# Design review: a minibinder for a DUF218 protein

The target is a DUF218 domain-containing protein from Bacillales.

Target sequence: MPHPFDSITQFIFAESDTLPADVILVPGGSHPQLMEKAASLYHEKMARYILPSGGTNPRVEKTEWAFLQQIGIANGIPDFAILKEEHAQNTYENARYSLKVLQQKEILFRKVILVCKAWHARRALLTYQAIFP

Starting binder: SLKSEAEEYYAAKGRFIVVAMNPNLEKKRKDLKKRVKSLSKEEKRKELIDFIKAAIKQLDEEEAGEEDKEDKKDFRKLLEKVLKALQ

Structure prediction before any mutation:
Amino acid sequence: MPHPFDSITQFIFAESDTLPADVILVPGGSHPQLMEKAASLYHEKMARYILPSGGTNPRVEKTEWAFLQQIGIANGIPDFAILKEEHAQNTYENARYSLKVLQQKEILFRKVILVCKAWHARRALLTYQAIFP
Amino acid sequence: SLKSEAEEYYAAKGRFIVVAMNPNLEKKRKDLKKRVKSLSKEEKRKELIDFIKAAIKQLDEEEAGEEDKEDKKDFRKLLEKVLKALQ
Repeated sequence: MPHPFDSITQFIFAESDTLPADVILVPGGSHPQLMEKAASLYHEKMARYILPSGGTNPRVEKTEWAFLQQIGIANGIPDFAILKEEHAQNTYENARYSLKVLQQKEILFRKVILVCKAWHARRALLTYQAIFP
Repeated sequence: SLKSEAEEYYAAKGRFIVVAMNPNLEKKRKDLKKRVKSLSKEEKRKELIDFIKAAIKQLDEEEAGEEDKEDKKDFRKLLEKVLKALQ
């Protein structure tokens, strides 16, 4: 059996296993650190686009997308690299509407990085896998 | 197994690569990552235990909408299993 420290270290320090992708998706969120992480991956050339997704939410002034977008700009992401989805109200809509944006803009999505809160990650992954072709 | 349960949160599956993070612990995570190479096995165990305990505390303090409540409950169970395995 592998030593449990390897699995626990991977769980805590996941950055070491990211691979280049076509796009980074951020399924909602009102924590600046989510978009700061996405911006870091963009600057490491892990993707050419970031698509934050999320509509109105009591924790943000306008939409979750708008909140995350301004964090991306502040972290040096050019405007053209931040795609827009600001209507989603739940994880299912995050996935469905993000796919629609990617298809409409003809952005490749053969490989996708999904940046999310740890406790949301399993449901986000399962939802996106179910919706993306 | 504990490994397979944890992998649901960070493993690549099909087209997706998941980057799961604890936003309020990111600085502590980065600082620990820098130090972990120089730690003895027992020091590493202690630091990992302290980090997991902090993660459970932050999770319990995080407000959640109805959609997120079951997610938080499941994640908390995983963190408790990890803590037990470290102790």

All structures and binding effects here are computed and would need confirming by experiment.

## Round 1

For the binder edits alanine 6 to leucine and arginine 15 to tyrosine, the predicted binding call is a gain. In the first helix, Leu6 extends a contact with target Phe11 to Ser7 and Ile8. In the following loop, Tyr15 keeps the backbone pairing with target Val112 and adds packing along Phe109 to Val112 and against Phe132. Either edit may help by burying more surface, and both enter the current lead.

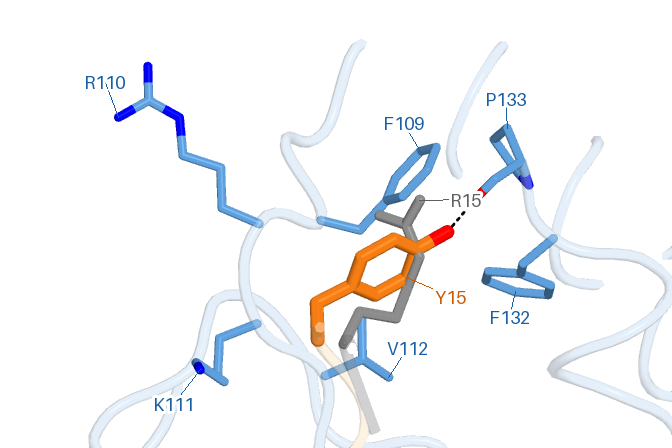
Arginine 15 (gray) to tyrosine (orange), with target Phe109 to Val112, Phe132 and Pro133 in blue. Only one of the repeated predictions is pictured each time, with dashes for its possible hydrogen bonds; the text goes by what most predictions agree on, which may be fewer bonds.

## Round 2

Together, isoleucine 17 to glycine, valine 18 to tyrosine and phenylalanine 75 to tyrosine appear to improve predicted binding. On the binder's strand, Gly17 gives up side-chain packing but keeps its backbone bonds to target Val112 and Leu114. Tyr18 retains target Leu125 and reaches Ala14, Glu15 and Ser16, pairing with the Ser16 backbone. In the fourth helix, Tyr75 keeps the same partners. The strand's new ties may explain the gain, though no edit is isolated. All three carry forward.

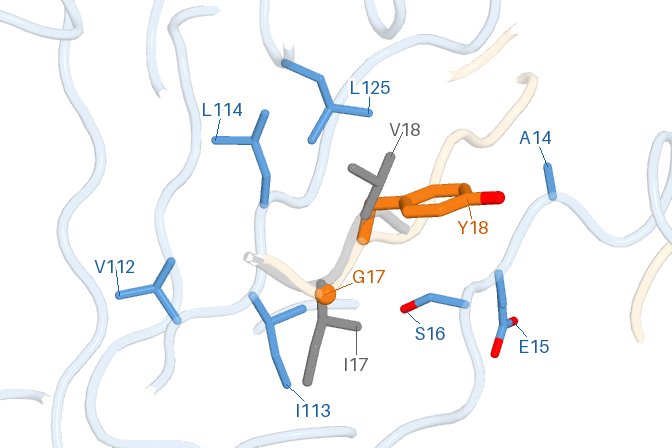
Isoleucine 17 to glycine and valine 18 to tyrosine, with target Ala14 to Ser16 and Val112 to Leu114.

## Round 3

Carrying glutamate 8 to aspartate, tyrosine 10 to leucine and alanine 20 to tryptophan, the binder is predicted to bind far more weakly than the current lead. Asp8 loses a backbone hydrogen bond to target Arg122, and loop residue Leu10 loses target Ala14 and Ala121. Trp20 meets target Gln33 and Lys37 but forfeits the backbone pairing with Ala14, perhaps because its bulk displaces the strand. The edits are dropped.

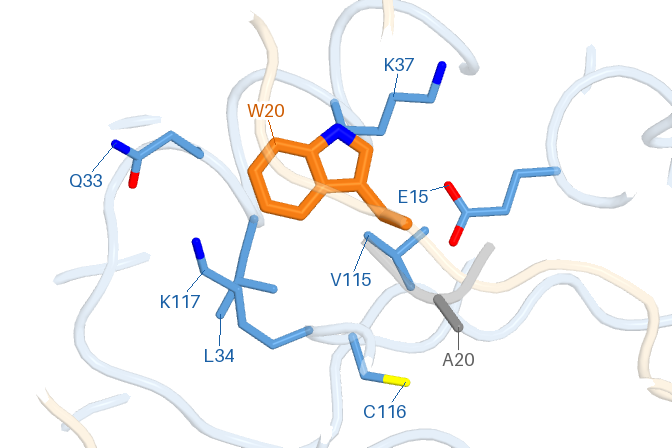
Alanine 20 to tryptophan, with target Gln33, Leu34 and Lys37.

## Round 4

Summed up briefly, leucine 6 to phenylalanine, alanine 20 to isoleucine and alanine 64 to lysine are predicted to be far worse. Phe6 keeps the same partners, and binder position 64 still makes no lasting contact. Ile20 adds packing against target Ala14, Ala118 and Ala121, while binder Tyr9 loses target Phe11. Crowding at position 20 is a plausible cause. The current lead stands.

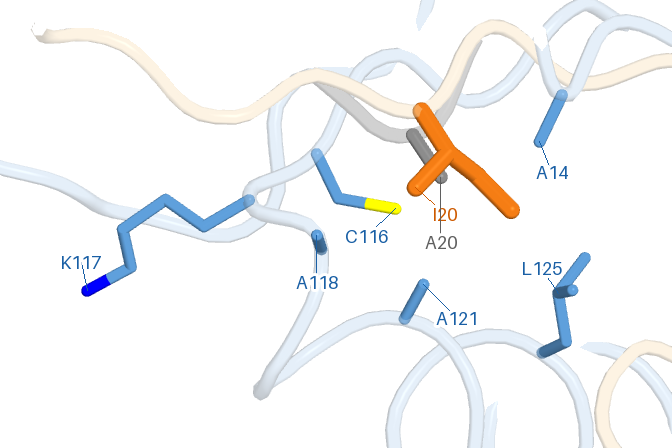
Alanine 20 to isoleucine, with target Ala14, Ala118 and Ala121.

## Round 5

Against the current lead, tyrosine 10 to phenylalanine with glutamate 67 to aspartate ties on predicted affinity. Phe10 still rests against target Phe11 and Ala121, suggesting that the hydroxyl is dispensable. In the fourth helix, the shorter Asp67 loses hydrogen bonds to target Thr91 and a salt bridge to Arg123, with no evident net cost. Neither edit is kept.

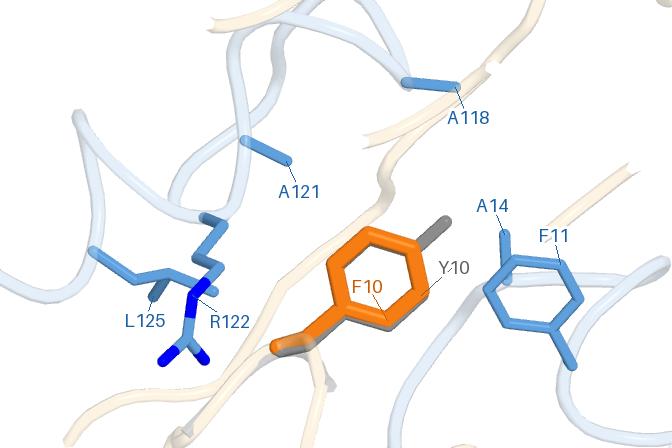
Tyrosine 10 to phenylalanine, with target Phe11, Ala14 and Ala121.

## Round 6

Following tyrosine 18 to phenylalanine and glutamate 26 to lysine, the modelled complex is about equally stable. Phe18 preserves the tyrosine's contacts and adds target Leu114, so the ring seems sufficient. In the second helix, Lys26 forms a salt bridge with target Glu36 where glutamate only grazes Lys37, without apparent benefit. The current lead is unchanged.

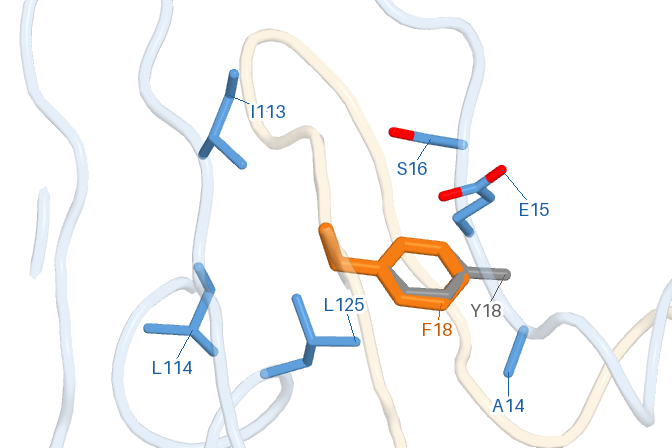
Tyrosine 18 to phenylalanine, with target Ala14 to Ser16, Leu114 and Leu125.

## Round 7

The computed binding call for phenylalanine 16 to serine with glutamate 67 to leucine is a large loss. The variant cannot be placed reliably, so its contacts are unknown. In the current lead, strand residue Phe16 sits among target Val112, Leu125, Tyr128, Gln129 and Phe132, a largely hydrophobic pocket that a small, polar serine would probably fill poorly. Leu67 also removes a charge facing target Arg123, although round 5 suggests that bridge is expendable. Both edits are discarded.

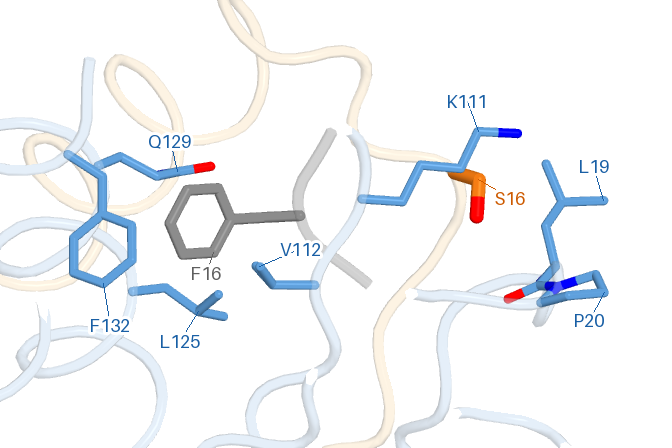
Phenylalanine 16 to serine, laid onto the earlier design's pose, with target Val112, Leu125 and Phe132.

## Round 8

Alanine 12 to serine, glutamate 67 to arginine and aspartate 68 to alanine appear to have little effect on predicted binding. Loop residue Ser12 loosens its contact with target Leu125. Binder positions 67 and 68 lose their salt bridges to target Arg123, and Ala68 meets Trp119 instead. Those bridges may contribute little, or a new one from binder Glu62 to target Lys117 may compensate. Nothing carries forward.

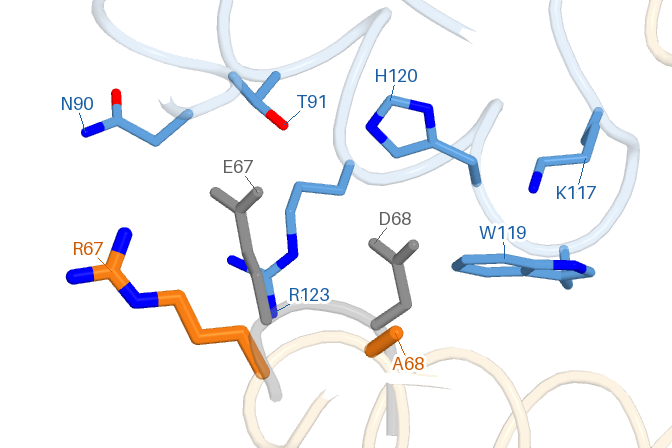
Glutamate 67 to arginine and aspartate 68 to alanine, with target Asn90, Trp119 and Arg123.

## Round 9

With tyrosine 10 to isoleucine, phenylalanine 16 to leucine and arginine 45 to isoleucine, the modelled interaction is far weaker than the current lead's. The binder shifts on the target. Ile10 loses target Ala14 and Ala121, while Leu16 keeps only Leu125 of its old pocket and moves toward Leu114 and Ala121. In the third helix, Ile45 nearly loses target Phe5. As in round 3, removing the ring at position 10 may contribute. The variant is set aside.

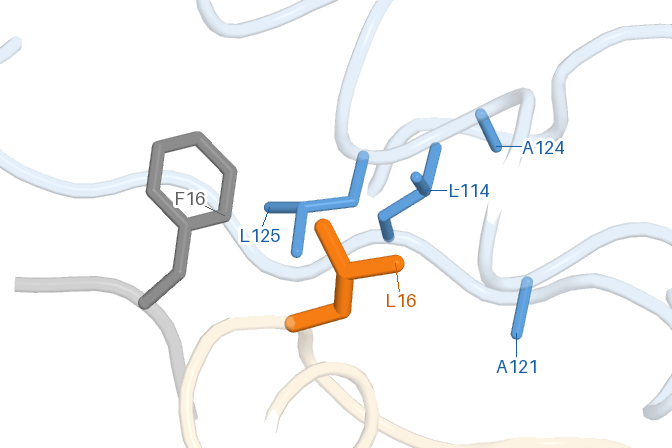
Phenylalanine 16 to leucine, with the old binder laid onto the new pose beside target Leu114, Ala121 and Leu125.

## Round 10

In a word, the prediction for glutamine 58 to leucine with aspartate 68 to histidine is worse. In the third helix, Leu58 loses a faint contact with target Trp119. His68 trades the salt bridge to target Arg123 for packing against Trp119 and His120. Since round 8 tolerates losing that bridge, the histidine's bulk or the leucine may be responsible; the contacts do not settle it. The current lead stays.

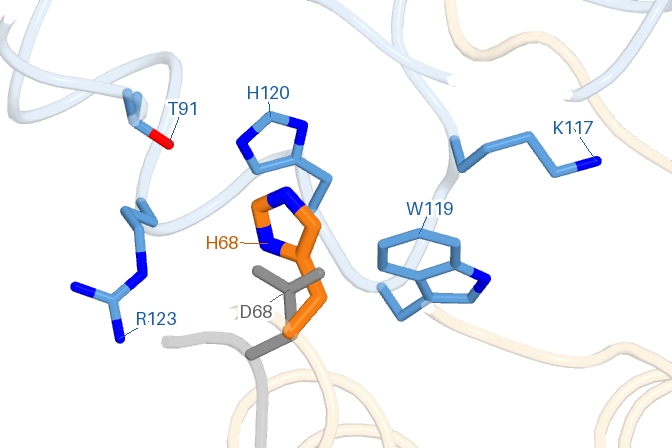
Aspartate 68 to histidine, with target Trp119, His120 and Arg123.

## Round 11

The variant with lysine 3 to isoleucine, glutamate 7 to aspartate and leucine 32 to phenylalanine ties the current lead on computed affinity. Ile3 reaches target Pro2 and Pro4, Asp7 gains a hydrogen bond to target Ser7, and Phe32 meets target Phe13 as leucine does. Extra contacts near the target's N-terminus seem to add little, and the edits are not retained.

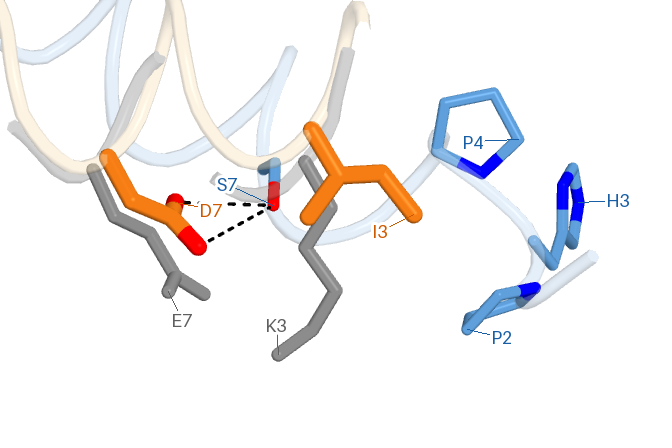
Lysine 3 to isoleucine and glutamate 7 to aspartate, with target Pro2, Pro4 and Ser7.

## Round 12

After asparagine 24 to tyrosine, alanine 64 to glutamate and glycine 65 to tyrosine, the complex is predicted to be about as stable. These loop positions start with little or no contact. Tyr24 now hydrogen-bonds to target His31, Glu64 brushes target Arg59, and Tyr65 lies against that arginine and bonds to target Ser30. Such peripheral bonds may merely replace bonds to water. The current lead holds.

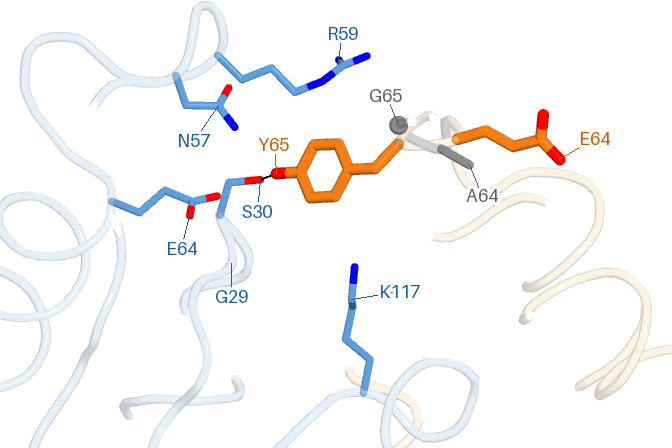
Alanine 64 to glutamate and glycine 65 to tyrosine, with target Ser30 and Arg59.

## Round 13

For phenylalanine 16 to leucine, valine 19 to isoleucine and arginine 29 to serine, the predicted binding call is no change. Leu16 retains only target Leu125 and Gln129, Ile19 adds target Leu41, and Ser29 loses the salt bridge to target Glu15. Leucine is therefore tolerable at position 16 in this combination, possibly offset by Ile19, which cautions against blaming it alone for round 9. None of the edits is kept.

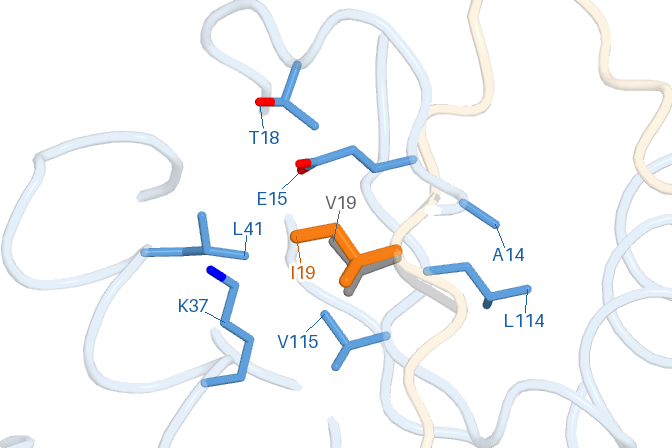
Valine 19 to isoleucine, with target Glu15, Lys37 and Leu41.

## Round 14

Phenylalanine 16 to tyrosine with alanine 20 to leucine appears to impair predicted binding severely. Tyr16 leaves the pocket and only skims target Lys111 and Val112. Leu20 pairs its backbone with target Ala118 instead of Ala14. A hydroxyl may be costly to bury in the pocket, and bulk at position 20 is again suspect. Both edits are dropped.

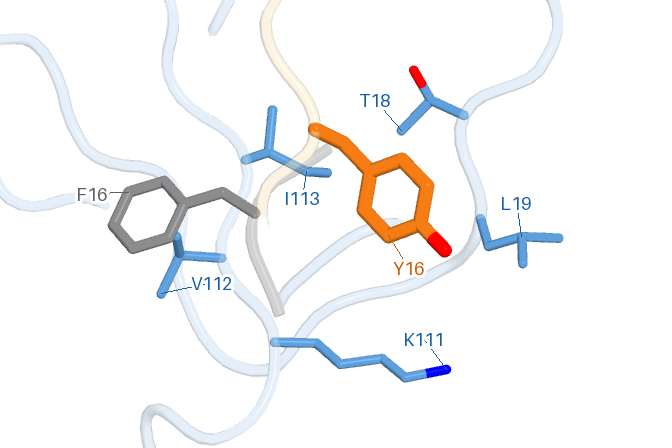
Phenylalanine 16 to tyrosine, with the old binder laid onto the new pose beside target Lys111 and Val112.

## Round 15

Carrying glycine 17 to tyrosine, leucine 32 to phenylalanine and lysine 33 to arginine, the binder roughly matches the current lead in modelled binding. Tyr17 keeps its backbone bonds and adds packing that includes target Leu19, Lys111 and Ile113. Phe32 and Arg33 stay against target Phe13, and Arg33 preserves the salt bridge to target Glu15. Position 17 seems to contribute mainly through its backbone. The edits are not adopted.

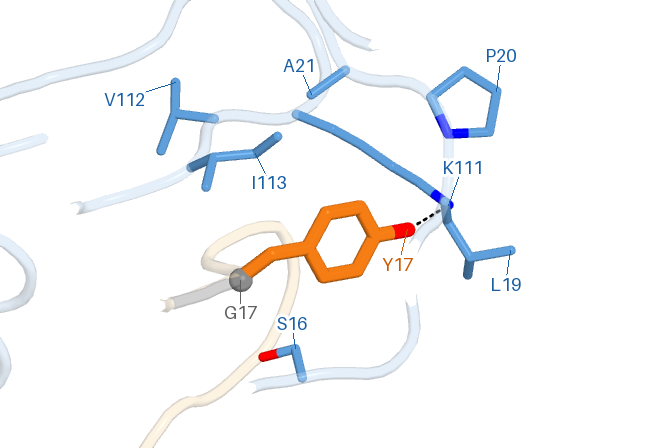
Glycine 17 to tyrosine, with target Leu19, Lys111 and Ile113.

## Round 16

Against the current lead, the variant with lysine 41 to threonine, leucine 59 to arginine and tyrosine 75 to aspartate loses heavily on predicted affinity. Thr41 keeps target Phe5, but Arg59 scarcely reaches target Trp119, and Asp75 loses target Phe11 and Ala118. Replacing hydrophobic packing with charges on this nonpolar patch is the likely cause, though the edits cannot be separated. None carries forward.

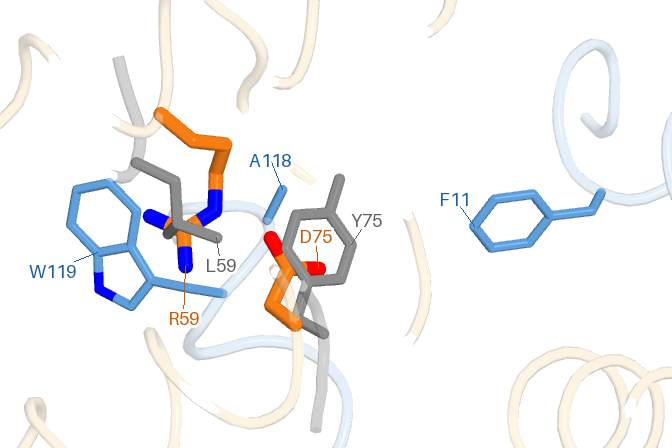
Leucine 59 to arginine and tyrosine 75 to aspartate, with target Phe11, Ala118 and Trp119.

## What the target wants

The best design comes from round 2 and is predicted to bind far better than the start, with a confidently modelled interface. It carries Leu6, Tyr15, Gly17, Tyr18 and Tyr75.

Final binder: SLKSELEEYYAAKGYFGYVAMNPNLEKKRKDLKKRVKSLSKEEKRKELIDFIKAAIKQLDEEEAGEEDKEDKKDYRKLLEKVLKALQ

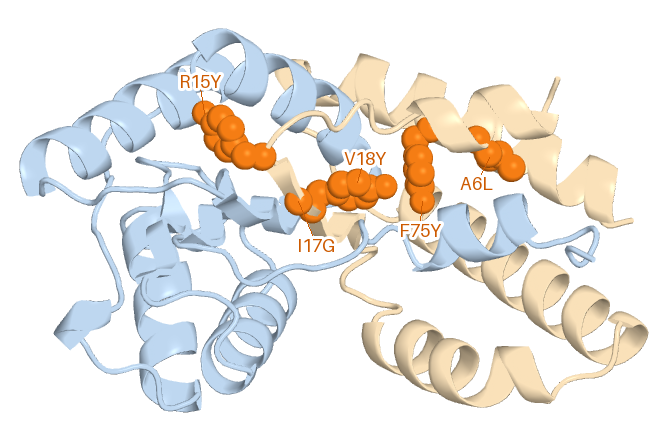
The final complex, with the target pale blue, the binder pale orange and side chains changed from the start as orange spheres.

The predictions favor a binder whose residues 15 to 21 pair through their backbone with target Val112 to Ala118 and with Ala14 and Ser16. Along that stretch they favor tyrosine at 15, phenylalanine in the pocket at 16, an aromatic ring at 18 and a small alanine at 20, while 17 accepts very different sizes. Around target Phe11, they favor binder leucine at 6 and aromatic rings at 10 and 75, with a hydrophobic residue at 59 against target Trp119. Binder Leu48, Phe51 and Ile52 cover target Ile12 but remain untested.

Extra peripheral contacts bring no predicted gain, and the salt bridges from binder positions 67 and 68 appear dispensable. Every round combines edits, so these preferences are inferences. On that basis, the predictions favor avoiding bulk at binder position 20, aliphatic replacements at 10, polar groups at 16 and charges at 59 and 75.